Client: The target is phospholipase A2 from Desmophyllum pertusum: MFLTRSTKRGLTEFGIMVLCTTKRNPFDYNLYGCYCGFGGKGEPVDEIDRCCEIHDGCYHQVHASESPVCPSSSSVYLKPYFIEGCNGCASKNDACQLAICECDSAAAKCFAKHEYNENFRNYPQSKCE

The starting antibody Fv, numbered sequentially along each chain, is: VH: QVQLVQSGAEVKKPGSSVKVSCKASGGTLSNDEISWVRQAPGQGLEWMGSIIPIFGLINYAQKFQGRVTITADESTSTAYMELSSLRSEDTAVYYCARGVFFILFHWGQGTLVTVSS VL: DIQMTQSPSSVSASVGDRVTITCRASQGIRNAVNWYQQKPGKAPKLLIYAADDLYSGVPSRFSGSGSGTDFTLTISSLQPEDFATYYCQQMGNGATFGQGTKVEIK

Here is the predicted structure of the unmutated complex.
Amino acid sequence: MFLTRSTKRGLTEFGIMVLCTTKRNPFDYNLYGCYCGFGGKGEPVDEIDRCCEIHDGCYHQVHASESPVCPSSSSVYLKPYFIEGCNGCASKNDACQLAICECDSAAAKCFAKHEYNENFRNYPQSKCE
Amino acid sequence: QVQLVQSGAEVKKPGSSVKVSCKASGGTLSNDEISWVRQAPGQGLEWMGSIIPIFGLINYAQKFQGRVTITADESTSTAYMELSSLRSEDTAVYYCARGVFFILFHWGQGTLVTVSS
Amino acid sequence: DIQMTQSPSSVSASVGDRVTITCRASQGIRNAVNWYQQKPGKAPKLLIYAADDLYSGVPSRFSGSGSGTDFTLTISSLQPEDFATYYCQQMGNGATFGQGTKVEIK
Repeated sequence: MFLTRSTKRGLTEFGIMVLCTTKRNPFDYNLYGCYCGFGGKGEPVDEIDRCCEIHDGCYHQVHASESPVCPSSSSVYLKPYFIEGCNGCASKNDACQLAICECDSAAAKCFAKHEYNENFRNYPQSKCE
Repeated sequence: QVQLVQSGAEVKKPGSSVKVSCKASGGTLSNDEISWVRQAPGQGLEWMGSIIPIFGLINYAQKFQGRVTITADESTSTAYMELSSLRSEDTAVYYCARGVFFILFHWGQGTLVTVSS
Repeated sequence: DIQMTQSPSSVSASVGDRVTITCRASQGIRNAVNWYQQKPGKAPKLLIYAADDLYSGVPSRFSGSGSGTDFTLTISSLQPEDFATYYCQQMGNGATFGQGTKVEIK
């Protein structure tokens, strides 16, 4: 077990959920299709990519409402939270942590329902309009 | 606060292997990745591979696949990088870095490995 | 593999100047770019992640921008401590670094 600083850890919890739920290396979802990984635009190329589009929208909603659940400018990528089981959210999460965790949980479950397509790994982003 | 302390400089002969250690000190339980990045004299940075112990996963750069072995010992909070079949062009400073999905936010001091006959 | 090409290879500037460094990816990588500073004899330090997010403790004179294939690091008012080599790094597939840009104080 490696010791870490107390900052910049939100993506690690999502990765844990993805690995536990899908048994697939979470890095395989980086630059998958048009939405999986950092950022994204255009039409999703498949159901996995649709999961990522929904996930991006979920993160946006955490900050976008007139009464945002997450009060700081903290990135959804960097807010640590507590997992329960493979892909659940522990009761000790605060409201912001829970909102982020639920976004990640839904995405991990969504990935597990659909087949990963190697043709969309490192997908040409110019095709994402 | 949290420091990554690497093993000392080494001088190696061509054809041999080197194993560099990277020990984390201070801080709490870690779920970050450890990456290995080298820099030949006067050259740029070159990623070699990463280990994520909590995932049980290792990612190697294609260039080093088959020559590099990255491991970790959770009981001692130490990561290791072993490079085999050394050549003179492997002379470099080897860094370990802590990160999350290739965002490398904390680096060790570097370990000079010199390969010469 | 995704290649990262930096320009210029070096720049000579005075204290107070605006310095701009560019990085081009061989294919689209959205905002999956980080920027690092390295001083002679020292390990690199993270400045910017995900194209435009400033890392904790980094002075606000540093900023990043770009998306797709073209990315920029800007130092709005160069300070003496900014003499260093700067690297971009993609995080879309593996962790390829650019060749570096050396910033020299004139």

Consultant: All structures and binding effects discussed here are computer predictions rather than measurements.

Client: What happens with HC Ser30 to Thr, in CDR-H1, where the serine has no steady contact with the target?

Consultant: The variant ranks about the same, so the starting design remains the parent. Threonine makes no lasting contact either, and its extra methyl group apparently has nothing to meet.

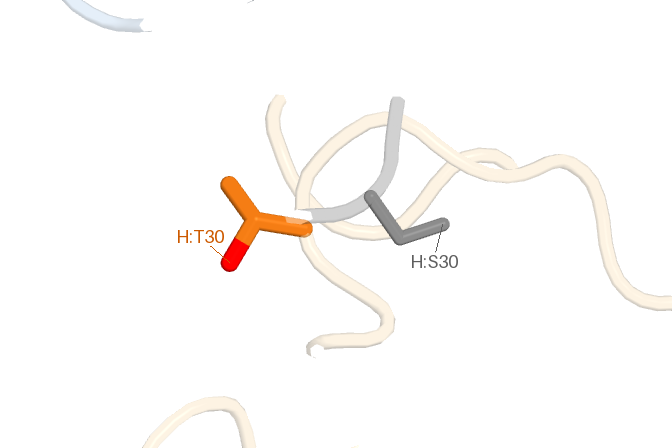
HC Ser30 to Thr, with the old side chain gray and the new one orange; target residues, blue in close-ups, are too distant to appear. In every panel, a dashed line is a polar contact in that particular model; the discussion ignores those that don't recur across predictions.

Client: What about HC Thr28 to Phe, Phe55 to His and Val100 to Leu? Thr28 makes no steady contact, Phe55 in CDR-H2 covers target Gly15, Ile16, Leu19, Pro26 and Phe27, and Val100 in CDR-H3 meets target Leu11.

Consultant: Predicted affinity decreases sharply. The pose shifts, and His55 keeps only target Ile16. Leu100 adds target Thr12 and Leu78, while Phe28 finds no partner. Putting a polar ring on a hydrophobic patch is a plausible cause, though the mutations cannot be separated.

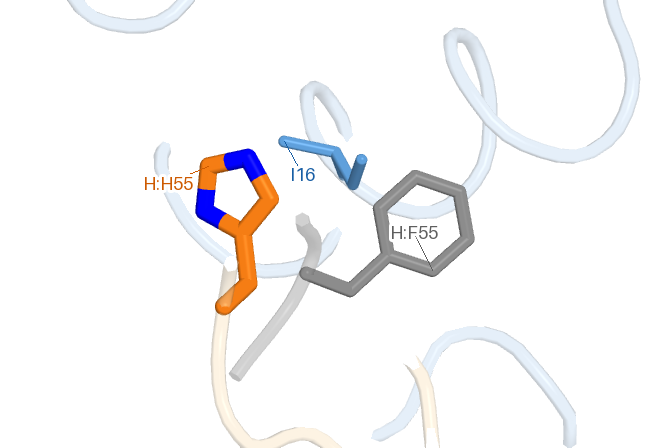
HC Phe55 to His, with target Ile16.

Client: Suppose HC Gly27, which has no steady contact, goes to Lys, and LC Asn31, lying against target Phe38 in CDR-L1, goes to Phe?

Consultant: That ranks far worse. Lys27 engages nothing, and Phe31 reaches target Phe38 and Gly39, but the antibody shifts, costing CDR-H2 some contacts as it gains others. Either the bulky ring or the loss of a flexible glycine could be responsible.

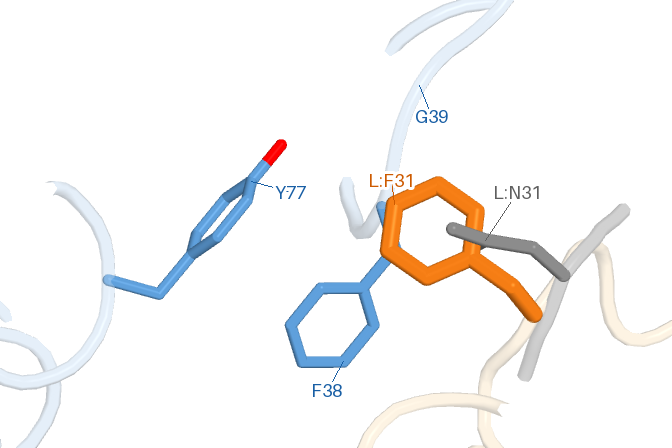
LC Asn31 to Phe, with target Phe38, Gly39 and Tyr77.

Client: How about HC Phe101 to Trp with LC Arg30 to Lys? Phe101 touches target Phe27. Arg30 hydrogen-bonds to target Gln125 and to the target backbone from Tyr32 through Cys36 and at Phe38.

Consultant: The pair is predicted to boost binding, and this becomes the parent. Trp101 spreads over target Leu11, Pro26, Phe27, Asn30 and Phe38, and hydrogen-bonds to Asn30. Lys30 keeps a backbone hydrogen bond only at target Cys36, while LC Asn31 gains one with target Phe38. The indole's broader surface and NH donor may explain the gain, but neither mutation is isolated.

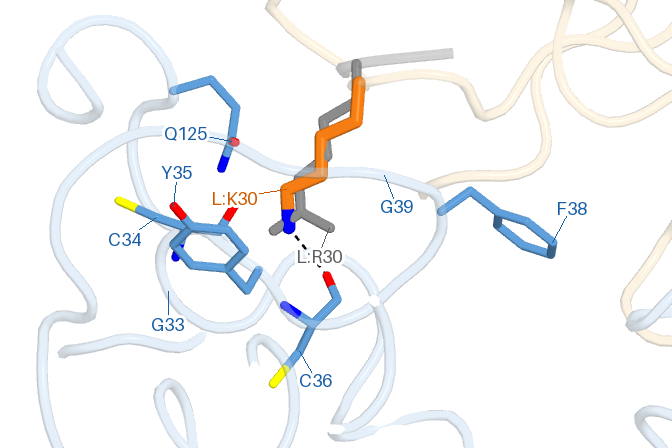
LC Arg30 to Lys, with target Gly33 to Cys36, Phe38, Gly39 and Gln125.

Client: From there, what of HC Leu57 to His and Trp101 to Leu? Leu57 rests against target Asn25 and Phe27, and Trp101 has the contacts you just described.

Consultant: This is expected to hurt badly, and no reliable pose emerges. Leucine lacks the indole's reach and hydrogen bond, and histidine brings polarity beside target Phe27, so either could contribute.

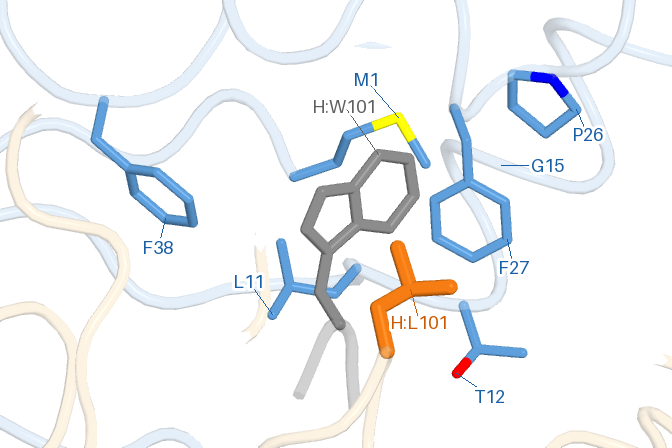
HC Trp101 to Leu, with target residues including Leu11, Pro26, Phe27 and Phe38.

Client: And LC Asn31 to Lys alone? The asparagine touches target Phe38, and their backbones share a hydrogen bond.

Consultant: It ranks higher and is carried forward. Lys31 keeps the same contacts, which therefore do not explain the gain. Its neighbor LC Lys30 picks up a hydrogen bond to the backbone of target Gly33 while leaving Leu31, so the loop may settle more favorably.

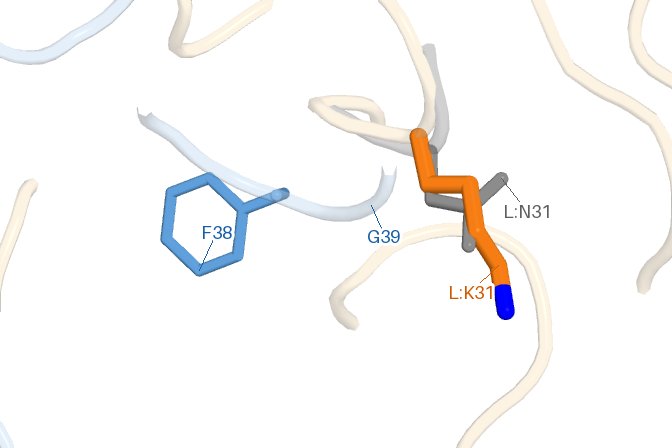
LC Asn31 to Lys, with target Phe38 and Gly39.

Client: Take HC Leu57 to Ile, HC Phe105 to Asp and LC Asp53 to Glu. Leu57 contacts target Asn25 and Phe27, Phe105 in CDR-H3 lies against target Lys8, and Asp53 in CDR-L2 grazes target Tyr77.

Consultant: Predicted affinity increases, and all three mutations enter the parent. Asp105 forms a salt bridge with target Arg9, Ile57 keeps leucine's partners, and Glu53 has no steady contact. An acid beside that basic stretch is the likeliest benefit, although its share is uncertain.

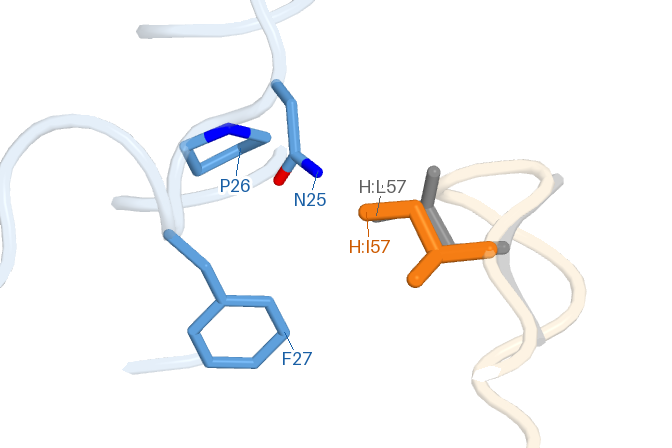
HC Leu57 to Ile, with target Asn25, Pro26 and Phe27.

Client: What if HC Ile52 goes to Thr, Ile103 to Asn and Asp105 to Met? Ile52 leans on target Phe27, Ile103 brushes target Leu11 and Leu78, and Asp105 holds the salt bridge.

Consultant: The variant ranks lower. Met105 touches target Arg9 and Leu78 but cannot pair charges. Thr52 only skims target Phe27, Asn103 stays marginal, and HC Trp101 loses its hydrogen bond to target Asn30. Weaker hydrophobic packing and the missing salt bridge probably both matter.

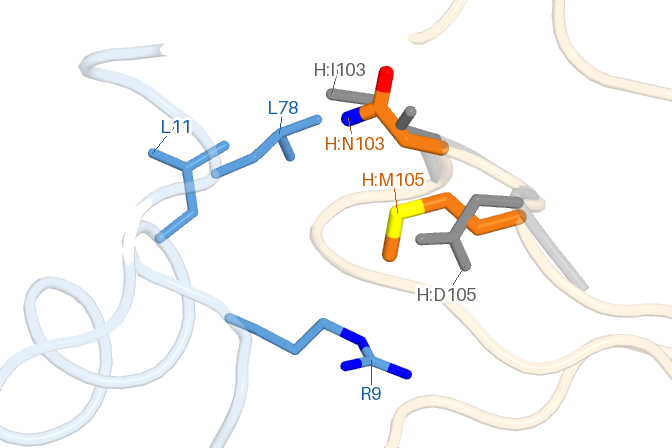
HC Asp105 to Met and Ile103 to Asn, with target Arg9, Leu11 and Leu78.

Client: Consider HC Asn31 to Val, Phe55 to Asn and Asp105 to Ser. Asn31 has no steady contact in this parent, Phe55 covers its hydrophobic patch, and Asp105 pairs with target Arg9.

Consultant: These are predicted to diminish binding greatly. Asn55 retains only target Leu19, and neither Val31 nor Ser105 holds on to the target. Giving up the patch and the salt bridge together likely accounts for the drop.

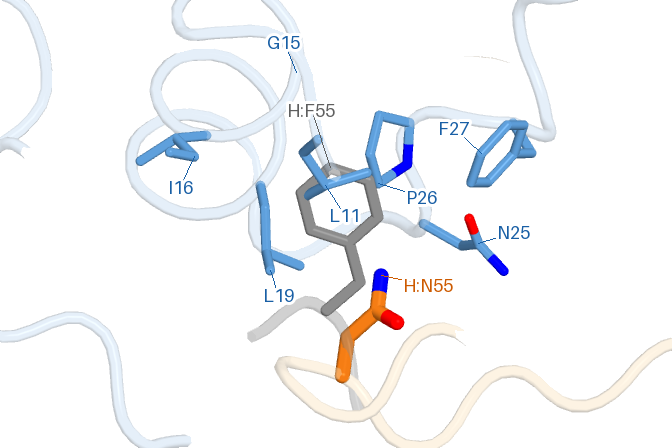
HC Phe55 to Asn, with target residues including Gly15, Ile16, Leu19, Pro26 and Phe27.

Client: What does LC Lys30 to Pro do? The lysine hydrogen-bonds to the backbone of target Gly33 and Cys36, and touches Cys34, Gly39 and Gln125.

Consultant: This single mutation ranks much lower, leaving no trustworthy pose. Lysine and the original arginine both extend a positively charged donor toward the target's backbone carbonyls. Proline cannot, and it may also distort CDR-L1.

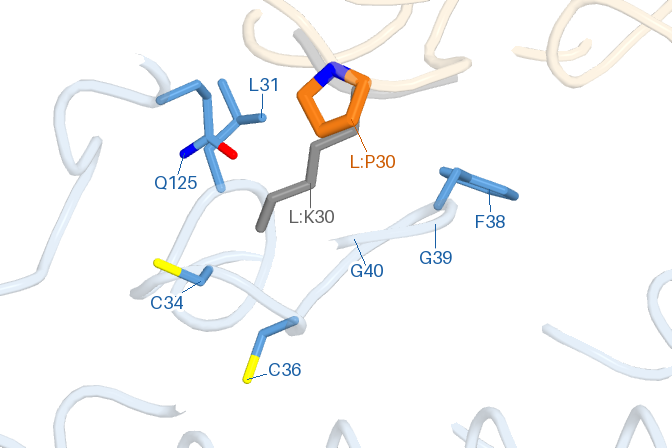
LC Lys30 to Pro, laid onto the parent's pose, with target residues including Cys34, Cys36, Gly39 and Gln125.

Client: How do HC Thr28 to Asn, HC Phe55 to Ser and LC Gly28 to Asn fare? Thr28 has no steady partner, Phe55 sits on its patch, and Gly28 lightly touches target Leu31 and Gln125.

Consultant: Together they are expected to hurt. Ser55 just grazes target Leu19, although HC Ile57 moves onto target Leu19 and Pro26. HC Asn28 reaches target Arg5, and LC Asn28 meets target Gln125. These additions apparently fall short of replacing the phenyl ring.

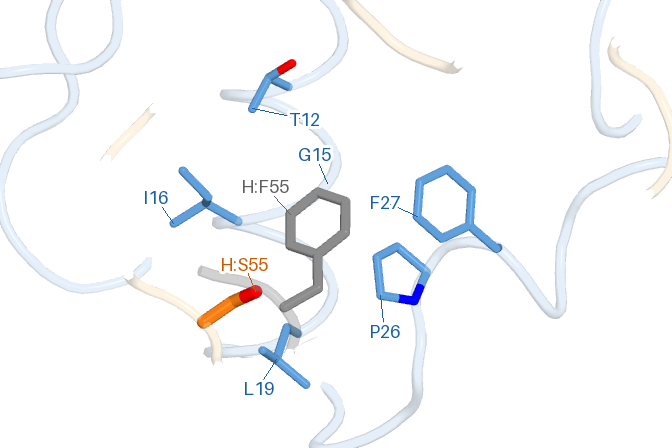
HC Phe55 to Ser, with target residues including Ile16, Leu19, Pro26 and Phe27.

Client: And HC Trp101 to Phe, HC Leu104 to Ile and LC Met91 to Asn? Trp101 now spans target Leu11, Gly15, Pro26, Phe27, Asn30 and Phe38, with its hydrogen bond to Asn30. Leu104 has no steady contact. Met91, in CDR-L3, touches target Phe38 and bonds through its backbone to target Asn30.

Consultant: Predicted affinity decreases. Phe101 keeps only target Leu11 and Phe27, without the hydrogen bond. Asn91 preserves the backbone bond but loses target Phe38, and Ile104 stays uninvolved. Both changes at the interface uncover Phe38, which may be part of the cost.

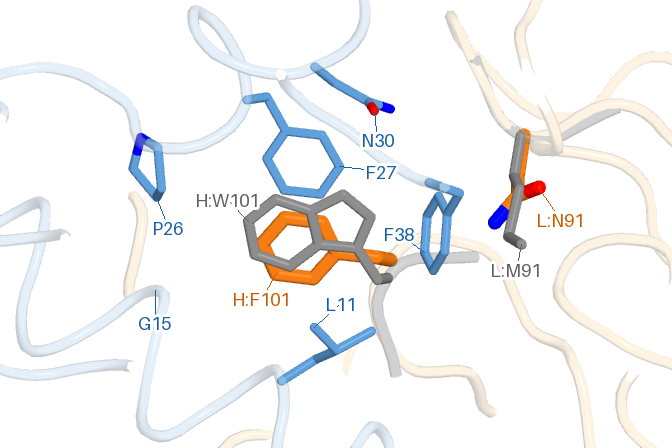
HC Trp101 to Phe and LC Met91 to Asn, with target residues including Leu11, Phe27, Asn30 and Phe38.

Client: What about LC Met91 to Leu by itself, at that same spot by target Asn30 and Phe38?

Consultant: It ranks worse. Leu91 keeps both the backbone hydrogen bond and the Phe38 contact, so the contacts offer no explanation. Methionine's flexible, unbranched chain may simply fit better.

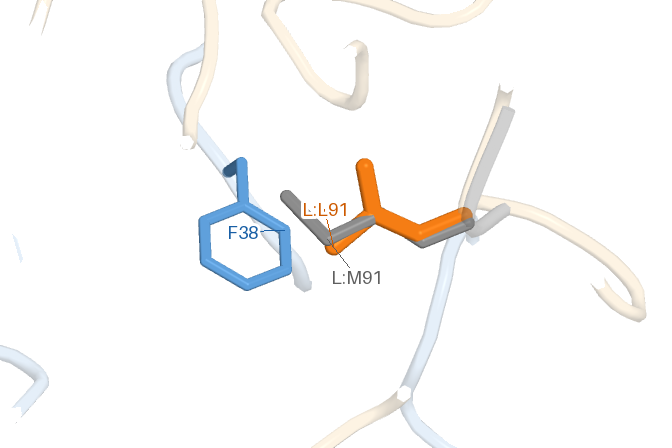
LC Met91 to Leu, with target Phe38.

Client: Suppose LC Lys30 goes to Ile and LC Gly92 to Leu? Lys30 binds the backbone of target Gly33 and Cys36, and Gly92's backbone hydrogen-bonds to target Asn30.

Consultant: The pair is predicted to diminish binding severely, with no dependable pose. Isoleucine, like proline, has no side-chain donor for those carbonyls. Leucine might also crowd the space glycine leaves open, but that effect is not isolated.

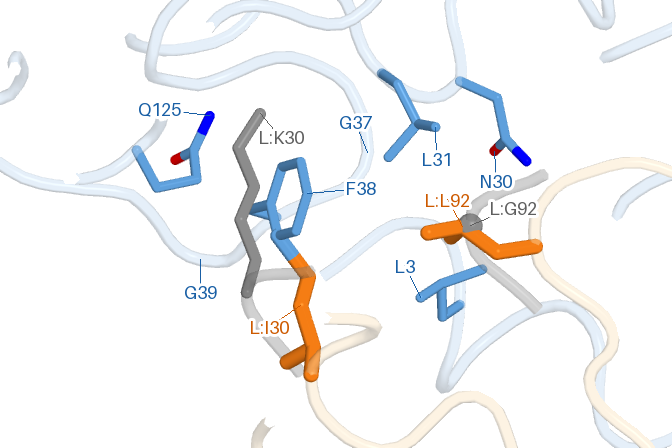
LC Lys30 to Ile and Gly92 to Leu, with target residues including Asn30, Leu31, Phe38 and Gln125.

Client: What of HC Thr28 to Tyr, where the threonine makes no steady contact?

Consultant: Predicted affinity is essentially unchanged, and the parent stays. Even this large ring finds no lasting partner, suggesting the position contributes little.

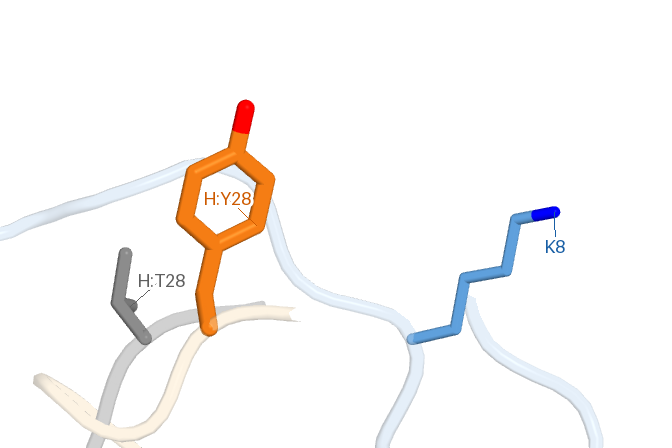
HC Thr28 to Tyr, with target Lys8.

Client: And HC Phe55 to Met with LC Ala32 to Ile? Phe55 covers target Gly15, Ile16, Leu19, Pro26 and Phe27, while Ala32 just brushes target Phe38.

Consultant: That ranks far lower. Met55 keeps most of the patch and adds target Thr12, but loses Phe27. Ile32 contacts target Leu31 and Phe38, while LC Ala50 loses target Tyr77. Lost aromatic packing or crowding near Phe38 could be the cause.

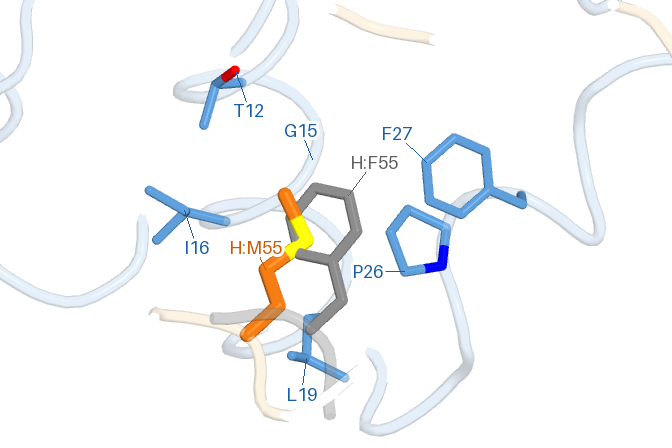
HC Phe55 to Met, with target Thr12, Gly15, Ile16, Leu19, Pro26 and Phe27.

Client: Which design is best overall?

Consultant: The current parent, carrying HC Leu57 to Ile, Phe101 to Trp and Phe105 to Asp, plus LC Arg30 to Lys, Asn31 to Lys and Asp53 to Glu. It ranks far better than the start, and its interface is predicted with confidence.

Its sequence is: VH: QVQLVQSGAEVKKPGSSVKVSCKASGGTLSNDEISWVRQAPGQGLEWMGSIIPIFGIINYAQKFQGRVTITADESTSTAYMELSSLRSEDTAVYYCARGVWFILDHWGQGTLVTVSS VL: DIQMTQSPSSVSASVGDRVTITCRASQGIKKAVNWYQQKPGKAPKLLIYAADELYSGVPSRFSGSGSGTDFTLTISSLQPEDFATYYCQQMGNGATFGQGTKVEIK

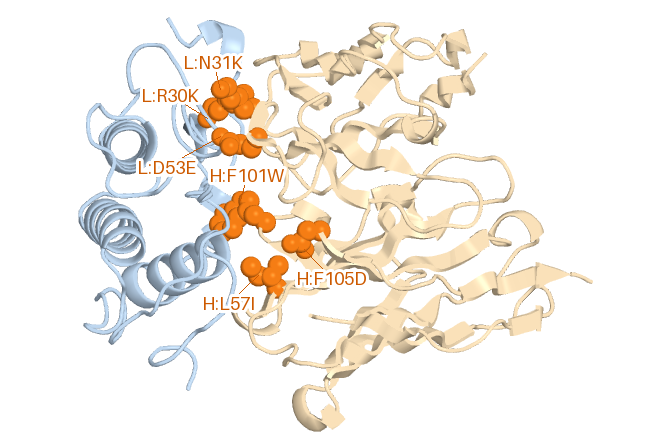
The final complex, with the target pale blue, the binder pale orange and the side chains that differ from the start as orange spheres.

Client: So what does this target want from a binder?

Consultant: The predictions favor aromatic cover for its hydrophobic surface: HC Phe55 over target Ile16, Leu19, Pro26 and Phe27, and HC Trp101 reaching from target Leu11 to Phe38 while hydrogen-bonding to Asn30. HC Ile52, Ile57 and Phe102 add nonpolar packing around target Phe27.

They also favor a long, positively charged donor at LC 30 for the target backbone at Gly33 and Cys36, lysine at LC 31, and an acid at HC 105 facing target Arg9. LC Met91 and Gly92 supply backbone hydrogen bonds to target Asn30, with methionine preferred over leucine.

The changes to avoid are proline or isoleucine at LC 30, smaller or polar replacements at HC 55 and 101, loss of the acid at HC 105, and possibly added bulk at LC 32 or 92. Most of those come from combined mutations, so individual blame remains an inference. The lone substitutions at HC 28 and 30 are predicted to make little difference.